How does a binder grip a surface that mixes greasy side chains with charged ones? Hydrophobic groups favor being buried, while charges give up their water reluctantly unless a partner is waiting. This site, on a 2Fe-2S ferredoxin-type domain-containing protein from Chloroflexota, has both, spread over strands, loops and a little helix.

The target sequence: MPKLTIRPLNVEIEAPEGATIMAAAQAQGYYWPTTCGGEGRCTTCACLVLRGMEHLSPRGRTEERVLVEERGRQVLEQPVRLACQARVHGGDVDVEKPGVRLPFALSPSSLGLAEGEE

The starting binder, a 124-residue nanobody: QVQLVESGGGLVQAGGSLRLSCAASERNLFFYVMGWFRQAPGKEREFVAAIRWFSGVTDYADSVKGRFTISRDNNKNTISLQMNSLKPEDTAVYYCAAGSPRSSTLRESDVDHWGQGTQVTVSS

A model of the two together, with the target as the first chain:
């Protein structure tokens, strides 16, 4: 199972083959910053790929257009991907994305409850 | 094309302070890592400090931790290096540097653009 490492939060999660970076993080309960809800129409979900770009699906035309519109053509020479569009294939990926976090850190014992008996 | 222009170098007594600035010509620095290297006479250029524009994360050489502070100004497309408690050993030409991040650290080999350098001299 491919692994996704997210910095600066410094967590490692499972990223199933074919999952987008953002969907993999959301499946593990992490908040991933976004304004368009993962529709690929904005760059709020963008991340820097520190390692494993070769393990991501190629940028599509729409992804490139959106990146260029907001950040200029220079961005195509940088290791930038829209996390809602980039799919994991064949290996581990390390990314930088500020603002990724667990929204609430609830200990199983903090409320005296077993897994959501409310 | 990124051009980097340093300013703020000069002569200062040991124990004093100095602030370096680096202005970048590129208006969209969002994904760059920027920082400072220095080269003393007869020595190899060495890393001083870096800031990742995207995350704001900073990194420092051990020899300057606690004395130097790197910061960015998004409005002016600049970074600054506040140098406090200066020592004669800090005497060097200081170079602004910028690179596209491929790793969590800024190594000299990662630098795509260099400034011209500014001399910092710390007298006893």
């Amino acid at each position: 199972m491919p692994k996704l490492t997210i910095r600066p939060l410094n967590v490692e999660i499972e990223a199933p083959e074919g999952a987008t970076i953002m969907a993999a993080a959301q499946a593990q309960g992490y908040y991933w910053p976004t304004t368009c809800g993962g529709e690929g129409r904005c760059t709020t979900c963008a991340c820097l790929v520190l390692r494993g770009m070769e393990h991501l699906s190629p940028r599509g035309r729409t992804e490139e257009r959106v990146l260029v519109e907001e950040r200029g053509r220079q961005v195509l020479e940088q290791p930038v991907r829209l996390a809602c569009q980039a799919r994991v294939h064949g290996g581990d990926v390390d990314v930088e994305k500020p603002g990724v976090r667990l929204p609430f850190a609830l200990s199983p014992s903090s409320l005296g409850l077993a897994e959501g008996e409310e | 094309q990124v051009q980097l222009v340093e300013s703020g170098g000069g002569l200062v007594q040991a124990g004093g302070s100095l602030r370096l600035s680096c202005a970048a010509s590129e208006r969209n620095l969002f994904f760059y890592v920027m920082g400072w290297f220095r080269q003393a006479p007869g020595k190899e250029r060495e890393f001083v400090a870096a800031i990742r524009w995207f995350s704001g994360v900073t990194d420092y050489a051990d020899s300057v931790k606690g004395r130097f502070t790197i910061s960015r100004d998004n409005n002016k497309n600049t970074i600054s290096l506040q140098m406090n408690s200066l020592k004669p050993e800090d005497t060097a030409v200081y170079y602004c540097a910028a690179g596209s991040p491929r790793s969590s650290t800024l190594r000299e080999s990662d630098v795509d653009h260099w400034g011209q350098g500014t001399q910092v001299t710390v007298s006893s």

All structures and binding effects here are computed, not observed. Numbering runs sequentially along each chain rather than following an antibody scheme, and CDR1, CDR2 and CDR3 are the nanobody's binding loops. Each variant is built on the best design so far and compared with it.

What happens to binding if we go with F31W, F54P and S103R?

Prediction: It gets much weaker. In the starting design, binder Phe31 nestles against target Ala46, Leu48, Arg71, Val75 and Val80, while binder Phe54 lies across target Cys47, Leu48, Glu96, Lys97 and Pro98. Binder Ser103 only grazes target Leu50. The variant has no reliable placement, so its contacts are unknown. Enlarging one ring and removing the other may spoil the fit.

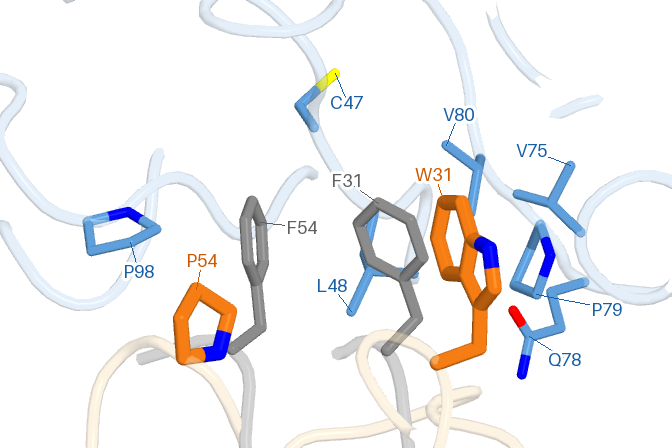
F31W and F54P overlaid on the earlier pose near target Leu48, Val80 and Pro98, with old side chains gray, new ones orange and target residues blue. Here and below, any dashes link polar atoms that lie close in one sampled model; the discussion ignores those that don't recur across predictions.

Does the N28G, Y32N, S104W variant gain or lose affinity?

Prediction: It loses a great deal. The original residues make only glancing contact: Asn28 with target Arg71 and Gly72, Tyr32 with target Gln74 and Gln78, and Ser104 with target Arg7. No convincing complex emerges afterward, which such light contacts do not explain.

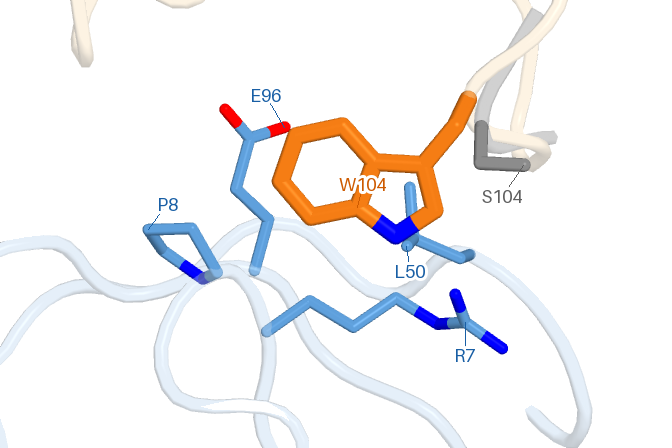
S104W overlaid on the earlier pose near target Arg7, Pro8 and Leu50.

How does the N28Q, Y32N, F54K variant compare with the best design so far?

Prediction: It falls far short, with no dependable binding geometry. Alongside two peripheral CDR1 changes, a flexible, charged lysine replaces the ring covering target Leu48 and Pro98. That could cost hydrophobic burial, although Y32N, shared with the previous variant, may also contribute.

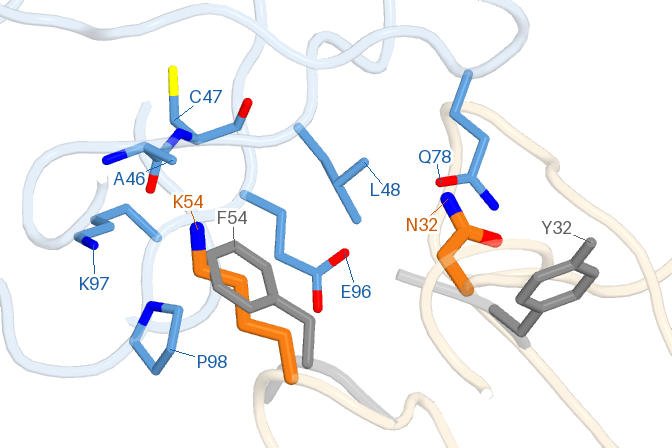
F54K and Y32N overlaid on the earlier pose near target Leu48, Gln78 and Glu96.

Do F30Y, Y32F and S103D together strengthen or weaken binding?

Prediction: They weaken it sharply. Binder Phe30, which rests on target Arg71, gains a hydroxyl, binder Tyr32 loses one, and a negative charge appears near target Leu50. The variant cannot be placed with confidence, and the cause is unclear. The starting design remains our base.

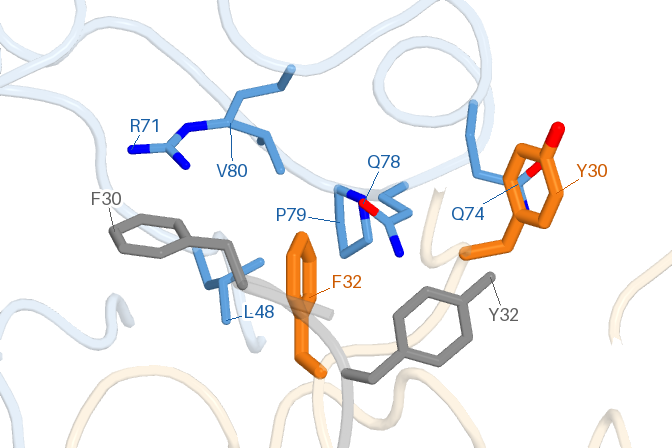
F30Y and Y32F overlaid on the earlier pose near target Arg71, Gln74 and Gln78.

Is binding preserved in the N28Y, F30D, S104E variant?

Prediction: Preserved and greatly improved. Binder Tyr28 leans on target Arg71, which asparagine only brushed, and binder Asp30 trades phenylalanine's packing for a salt bridge to the same arginine. In CDR3, Glu104 packs against target Arg7 and forms a salt bridge where serine hardly reached. Binder Ser55 also gains a backbone hydrogen bond to target Glu96 while losing its packing on Pro98.

Arginine offers both a flat surface for a ring and a positive charge for a carboxylate, so the chemistry makes sense, though no single replacement can claim the gain. All three carry forward.

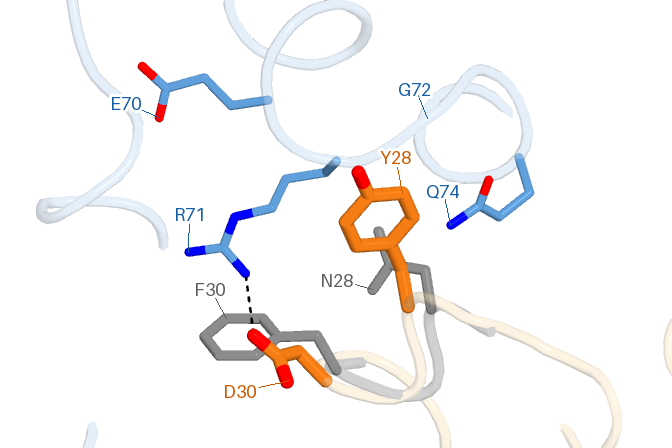
N28Y and F30D beside target Glu70, Arg71 and Gly72.

What is the binding consequence of F31T with P101V?

Prediction: Greatly reduced binding. Threonine is too small to reproduce the reach of binder Phe31 across target Leu48, Val75 and Val80. Binder Pro101 now only skims target Pro79, but its rigid ring may shape CDR3. With no trustworthy bound structure, either change could be responsible.

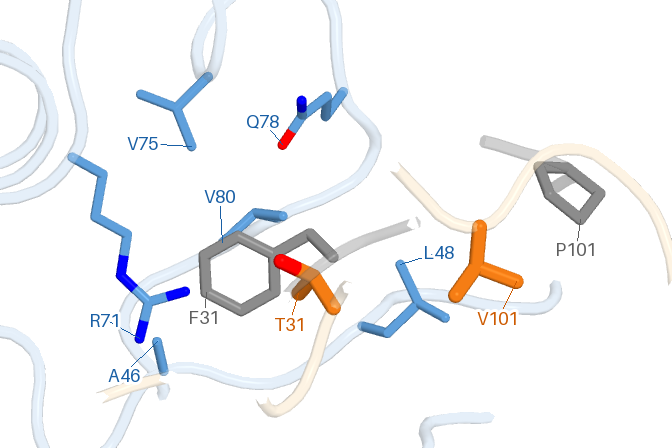
F31T and P101V near target Leu48, Val75 and Val80.

What happens to binding with F31T, P101V and T105R?

Prediction: It gets far weaker. This repeats the previous pair and adds arginine at binder position 105, where threonine has no lasting contact with the target. The extra charge brings no rescue, and the binding geometry is again uncertain.

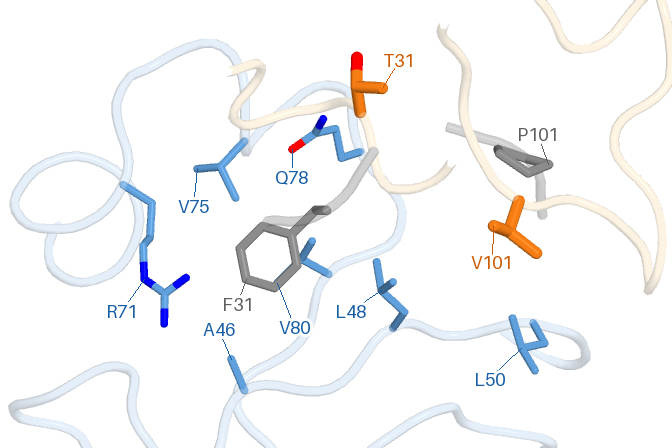
F31T and P101V overlaid on the earlier pose near target Leu48, Leu50 and Val80.

Does the Y28N, F31L, S103Y variant gain or lose affinity?

Prediction: It loses heavily. The binder gives up the tyrosine on target Arg71, shrinks its Phe31 to leucine and adds bulk near target Leu50. Lost CDR1 packing is a reasonable suspect, but the modelled complex is too uncertain to confirm it.

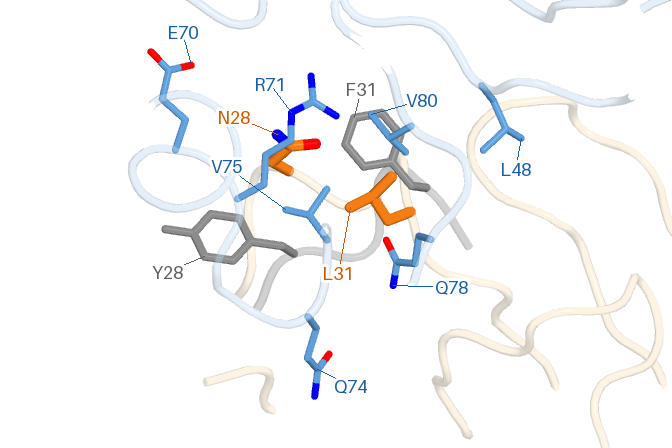
F31L and Y28N near target Leu48, Glu70 and Arg71.

How does the F31T, S100D variant measure up in affinity?

Prediction: It outperforms the best design so far. Binder Thr31 abandons phenylalanine's broad contacts and settles against target Gln78. Binder Ser100 had been packing on and hydrogen bonding to that glutamine, whereas Asp100 makes no persistent contact.

Elsewhere, binder Tyr28 gains a hydrogen bond to the backbone of target Glu70, and binder Pro101 and Arg102 pack against target Leu48 and Leu50, respectively. Binder Ser55 loses its backbone hydrogen bond to target Glu96. The gains may outweigh the local losses. Since F31T fared badly alongside P101V, its effect seems to depend on its company. Both Thr31 and Asp100 are kept.

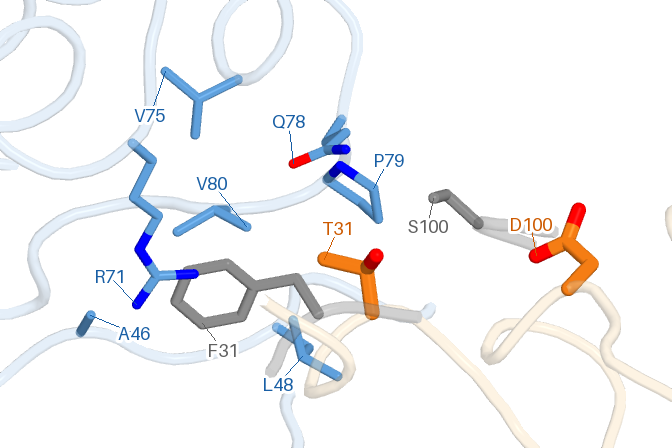
F31T and S100D near target Leu48, Gln78 and Pro79.

Should we expect F54I, S55L and R102V to strengthen or weaken binding?

Prediction: They weaken it severely, leaving no credible placement. The binder loses the flat ring of Phe54, the Ser55 hydroxyl beside its hydrogen-bonding partner, target Glu96, and the long Arg102 side chain lying on target Leu50 and Pro79. All the newcomers are hydrophobic, which suggests that greasiness cannot stand in for shape and polar pairing.

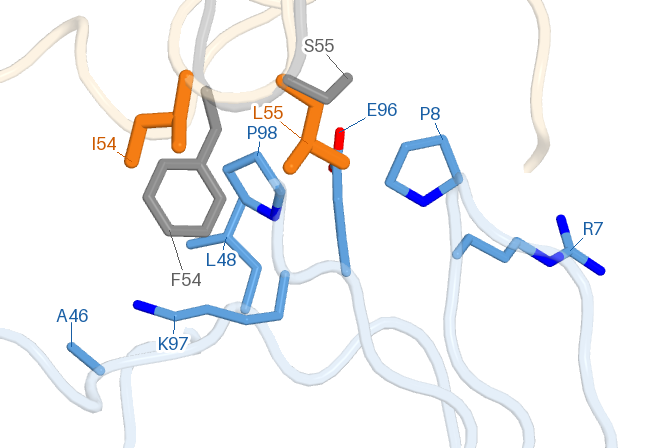
F54I and S55L overlaid on the earlier pose near target Pro8, Leu48 and Glu96.

Is binding preserved with Y28D, V57S and R102I?

Prediction: No, it is much reduced. Aspartate removes the binder's ring from target Glu70 and Arg71 and could repel the glutamate. Serine offers target Pro8 less nonpolar surface than valine, and isoleucine lacks arginine's reach along target Leu50 and Pro79. These remain inferences, since the variant finds no reliable pose.

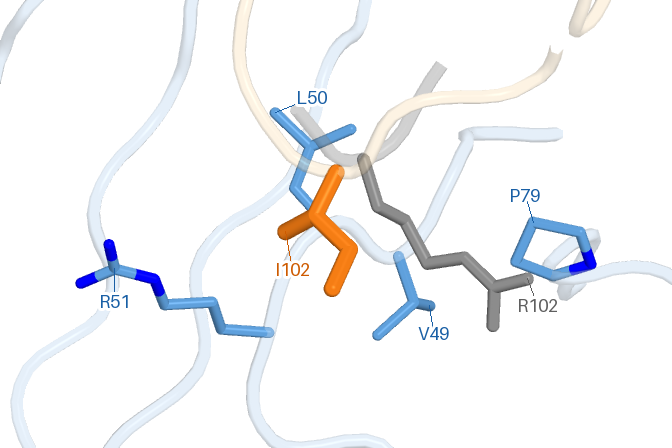
R102I overlaid on the earlier pose near target Leu50, Arg51 and Pro79.

What do Y28N, D30F and P101V mean for binding?

Prediction: Much weaker binding. Two replacements restore starting residues, removing the tyrosine's hold on target Glu70 and Arg71 and the salt bridge to Arg71. The third alters the proline resting on target Leu48. No clear bound arrangement results, consistent with binder Tyr28 and Asp30 mattering, though P101V clouds the comparison.

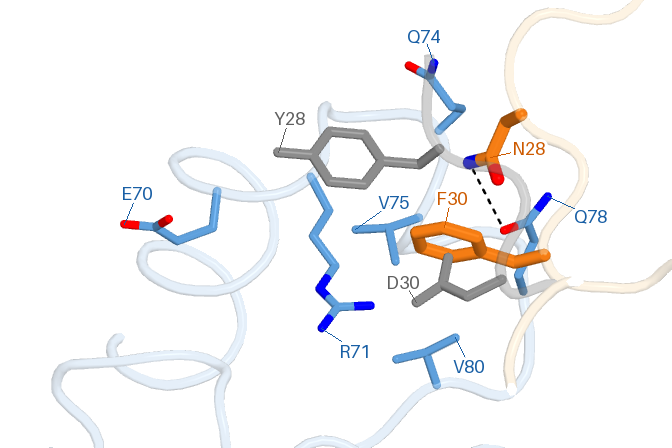
D30F and Y28N near target Glu70, Arg71 and Gln74.

What happens to binding if we go with T31V, P101V and T105R?

Prediction: It improves. Binder Val31, similar in shape to threonine, stays against target Gln78. Binder Val101 keeps proline's contact with target Leu48 and extends to Leu50, while binder Arg105, like the threonine before it, has no stable partner on the target.

Covering both leucines is an appealing explanation, but every earlier variant containing P101V fared poorly. Any benefit probably depends on its surroundings, which now combine Tyr28, Asp30, Val31 and Asp100 in the binder. All three replacements carry forward.

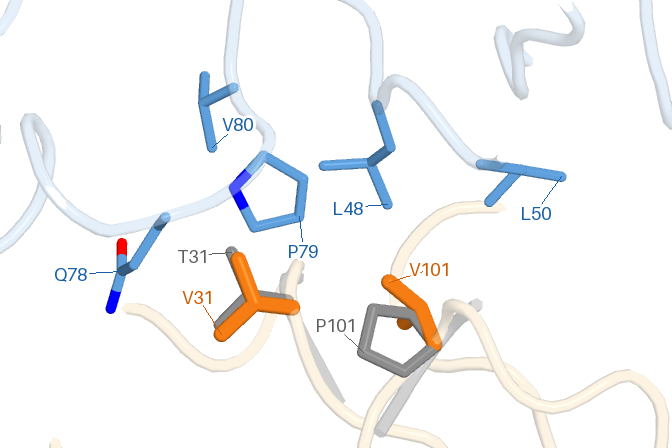
T31V and P101V near target Leu48, Leu50 and Gln78.

Does the E26D, F54G variant gain or lose affinity?

Prediction: It loses a lot, and the binder adopts a different pose. Binder position 26 has no sustained target contact with either acid. Glycine at 54 retains none of phenylalanine's packing on target Cys47, Leu48 and Glu96 through Pro98. The missing ring is the likelier cause, although it is not tested alone.

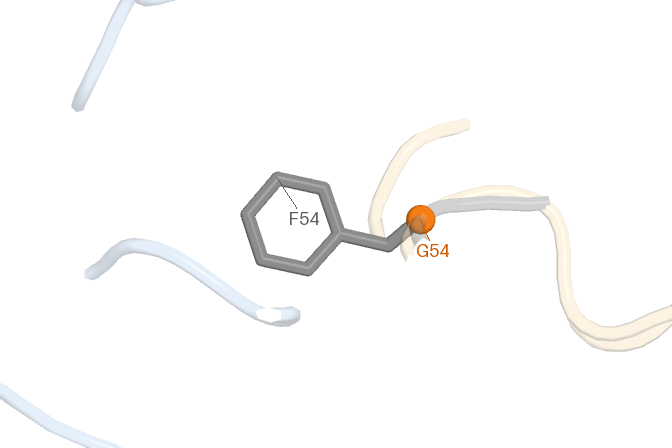
F54G, with the old binder laid onto the new pose and no target residue close enough to draw.

How does the V31I, S55G, R102Y variant compare with the best design so far?

Prediction: It falls far behind. Binder Ser55 sits against target Pro8 and Glu96 and hydrogen bonds to the latter, so glycine removes a hydroxyl and may loosen CDR2. Isoleucine adds bulk by target Gln78, and tyrosine puts a stiff ring by target Leu50 and Pro79. Without a dependable structure, the new contacts are unknown.

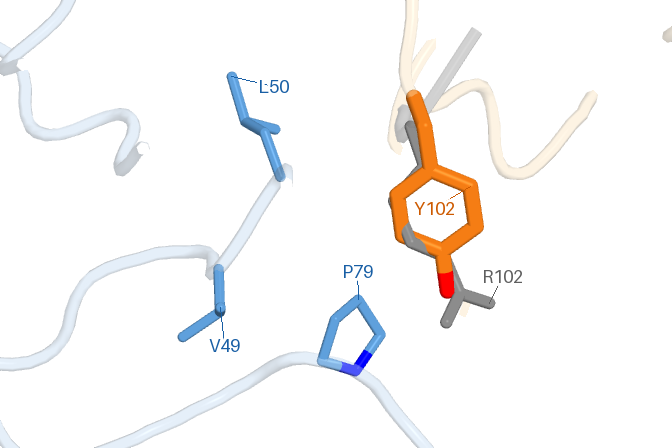
R102Y overlaid on the earlier pose near target Val49, Leu50 and Pro79.

Do R52L, V57I and R102D strengthen or weaken binding?

Prediction: They weaken it greatly, and the placement becomes uncertain. Leucine cannot reproduce the salt bridge from binder Arg52 to target Glu96, which might leave that acid covered without a countercharge. A short aspartate also seems ill suited to target Leu50 and Pro79, while isoleucine enlarges the side chain touching target Pro8.

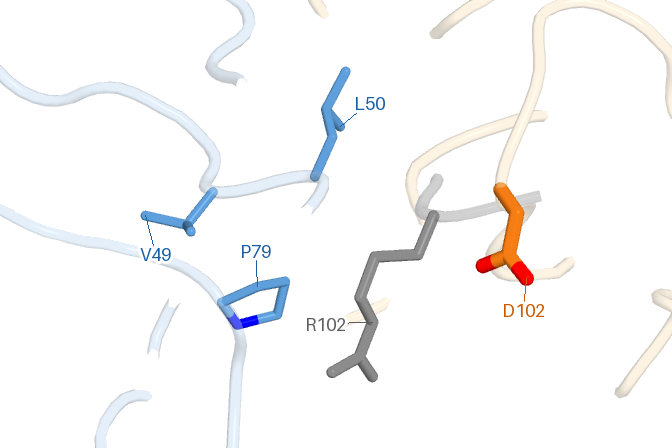
R102D overlaid on the earlier pose near target Val49, Leu50 and Pro79.

Is binding preserved in the Y28F, R52G, F54G variant?

Prediction: No, it drops steeply. Binder Tyr28 loses its hydroxyl, the likely donor to the backbone of target Glu70. The glycines strip CDR2 of its salt bridge to target Glu96 and its ring over target Leu48. No convincing complex remains, plausibly because so much of that loop's grip is gone.

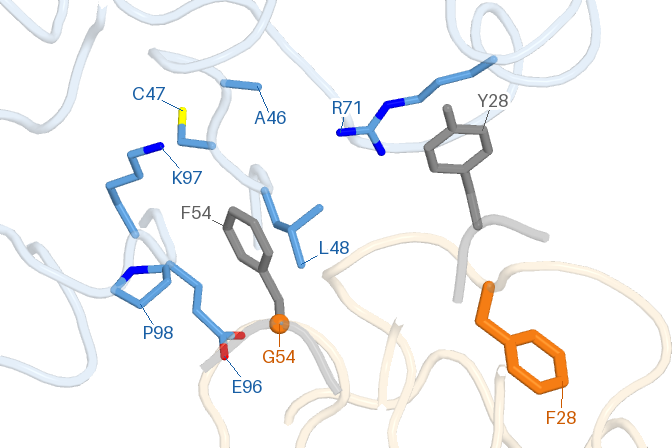
F54G and Y28F overlaid on the earlier pose near target Leu48, Arg71 and Glu96.

The best design overall is the one completed by T31V, P101V and T105R. Relative to the start it carries N28Y, F30D, F31V, S100D, P101V, S104E and T105R, and it is predicted to bind far better, with a confidently modelled interface.

Its sequence: QVQLVESGGGLVQAGGSLRLSCAASERYLDVYVMGWFRQAPGKEREFVAAIRWFSGVTDYADSVKGRFTISRDNNKNTISLQMNSLKPEDTAVYYCAAGDVRSERLRESDVDHWGQGTQVTVSS

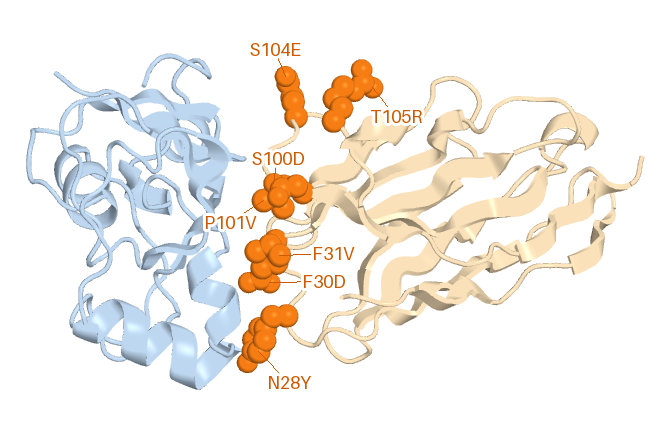
The whole final complex, with the target pale blue, the binder pale orange and side chains that differ from the start as orange spheres.

So what does this target want? In the binder's CDR2, the predictions favor the original residues: aromatic Phe54 across target Cys47, Leu48 and Glu96 through Pro98, positive Arg52 and small, polar Ser55 paired with target Glu96, and nonpolar Val57 on target Pro8.

In CDR1, they favor a ring and an acid around target Arg71, supplied by Tyr28 and Asp30, with the tyrosine also hydrogen bonding to the backbone of target Glu70. Compact Val31 suits target Gln78 in a binder that also has Asp100. In CDR3, Val101 and the long side chain of Arg102 cover target Leu48, Leu50 and Pro79. Binder Asp100, Glu104 and Arg105 arrive in improved variants but are not among the final contacts, so their individual value is uncertain.

The predictions disfavor combinations that remove the binder's ring at 54, strip away the partners of target Glu96 or Arg71, or replace binder Tyr32 or Arg102. Because every variant changes several residues, these are preferences about combinations: a replacement that accompanies a loss in one setting can belong to a gain in another.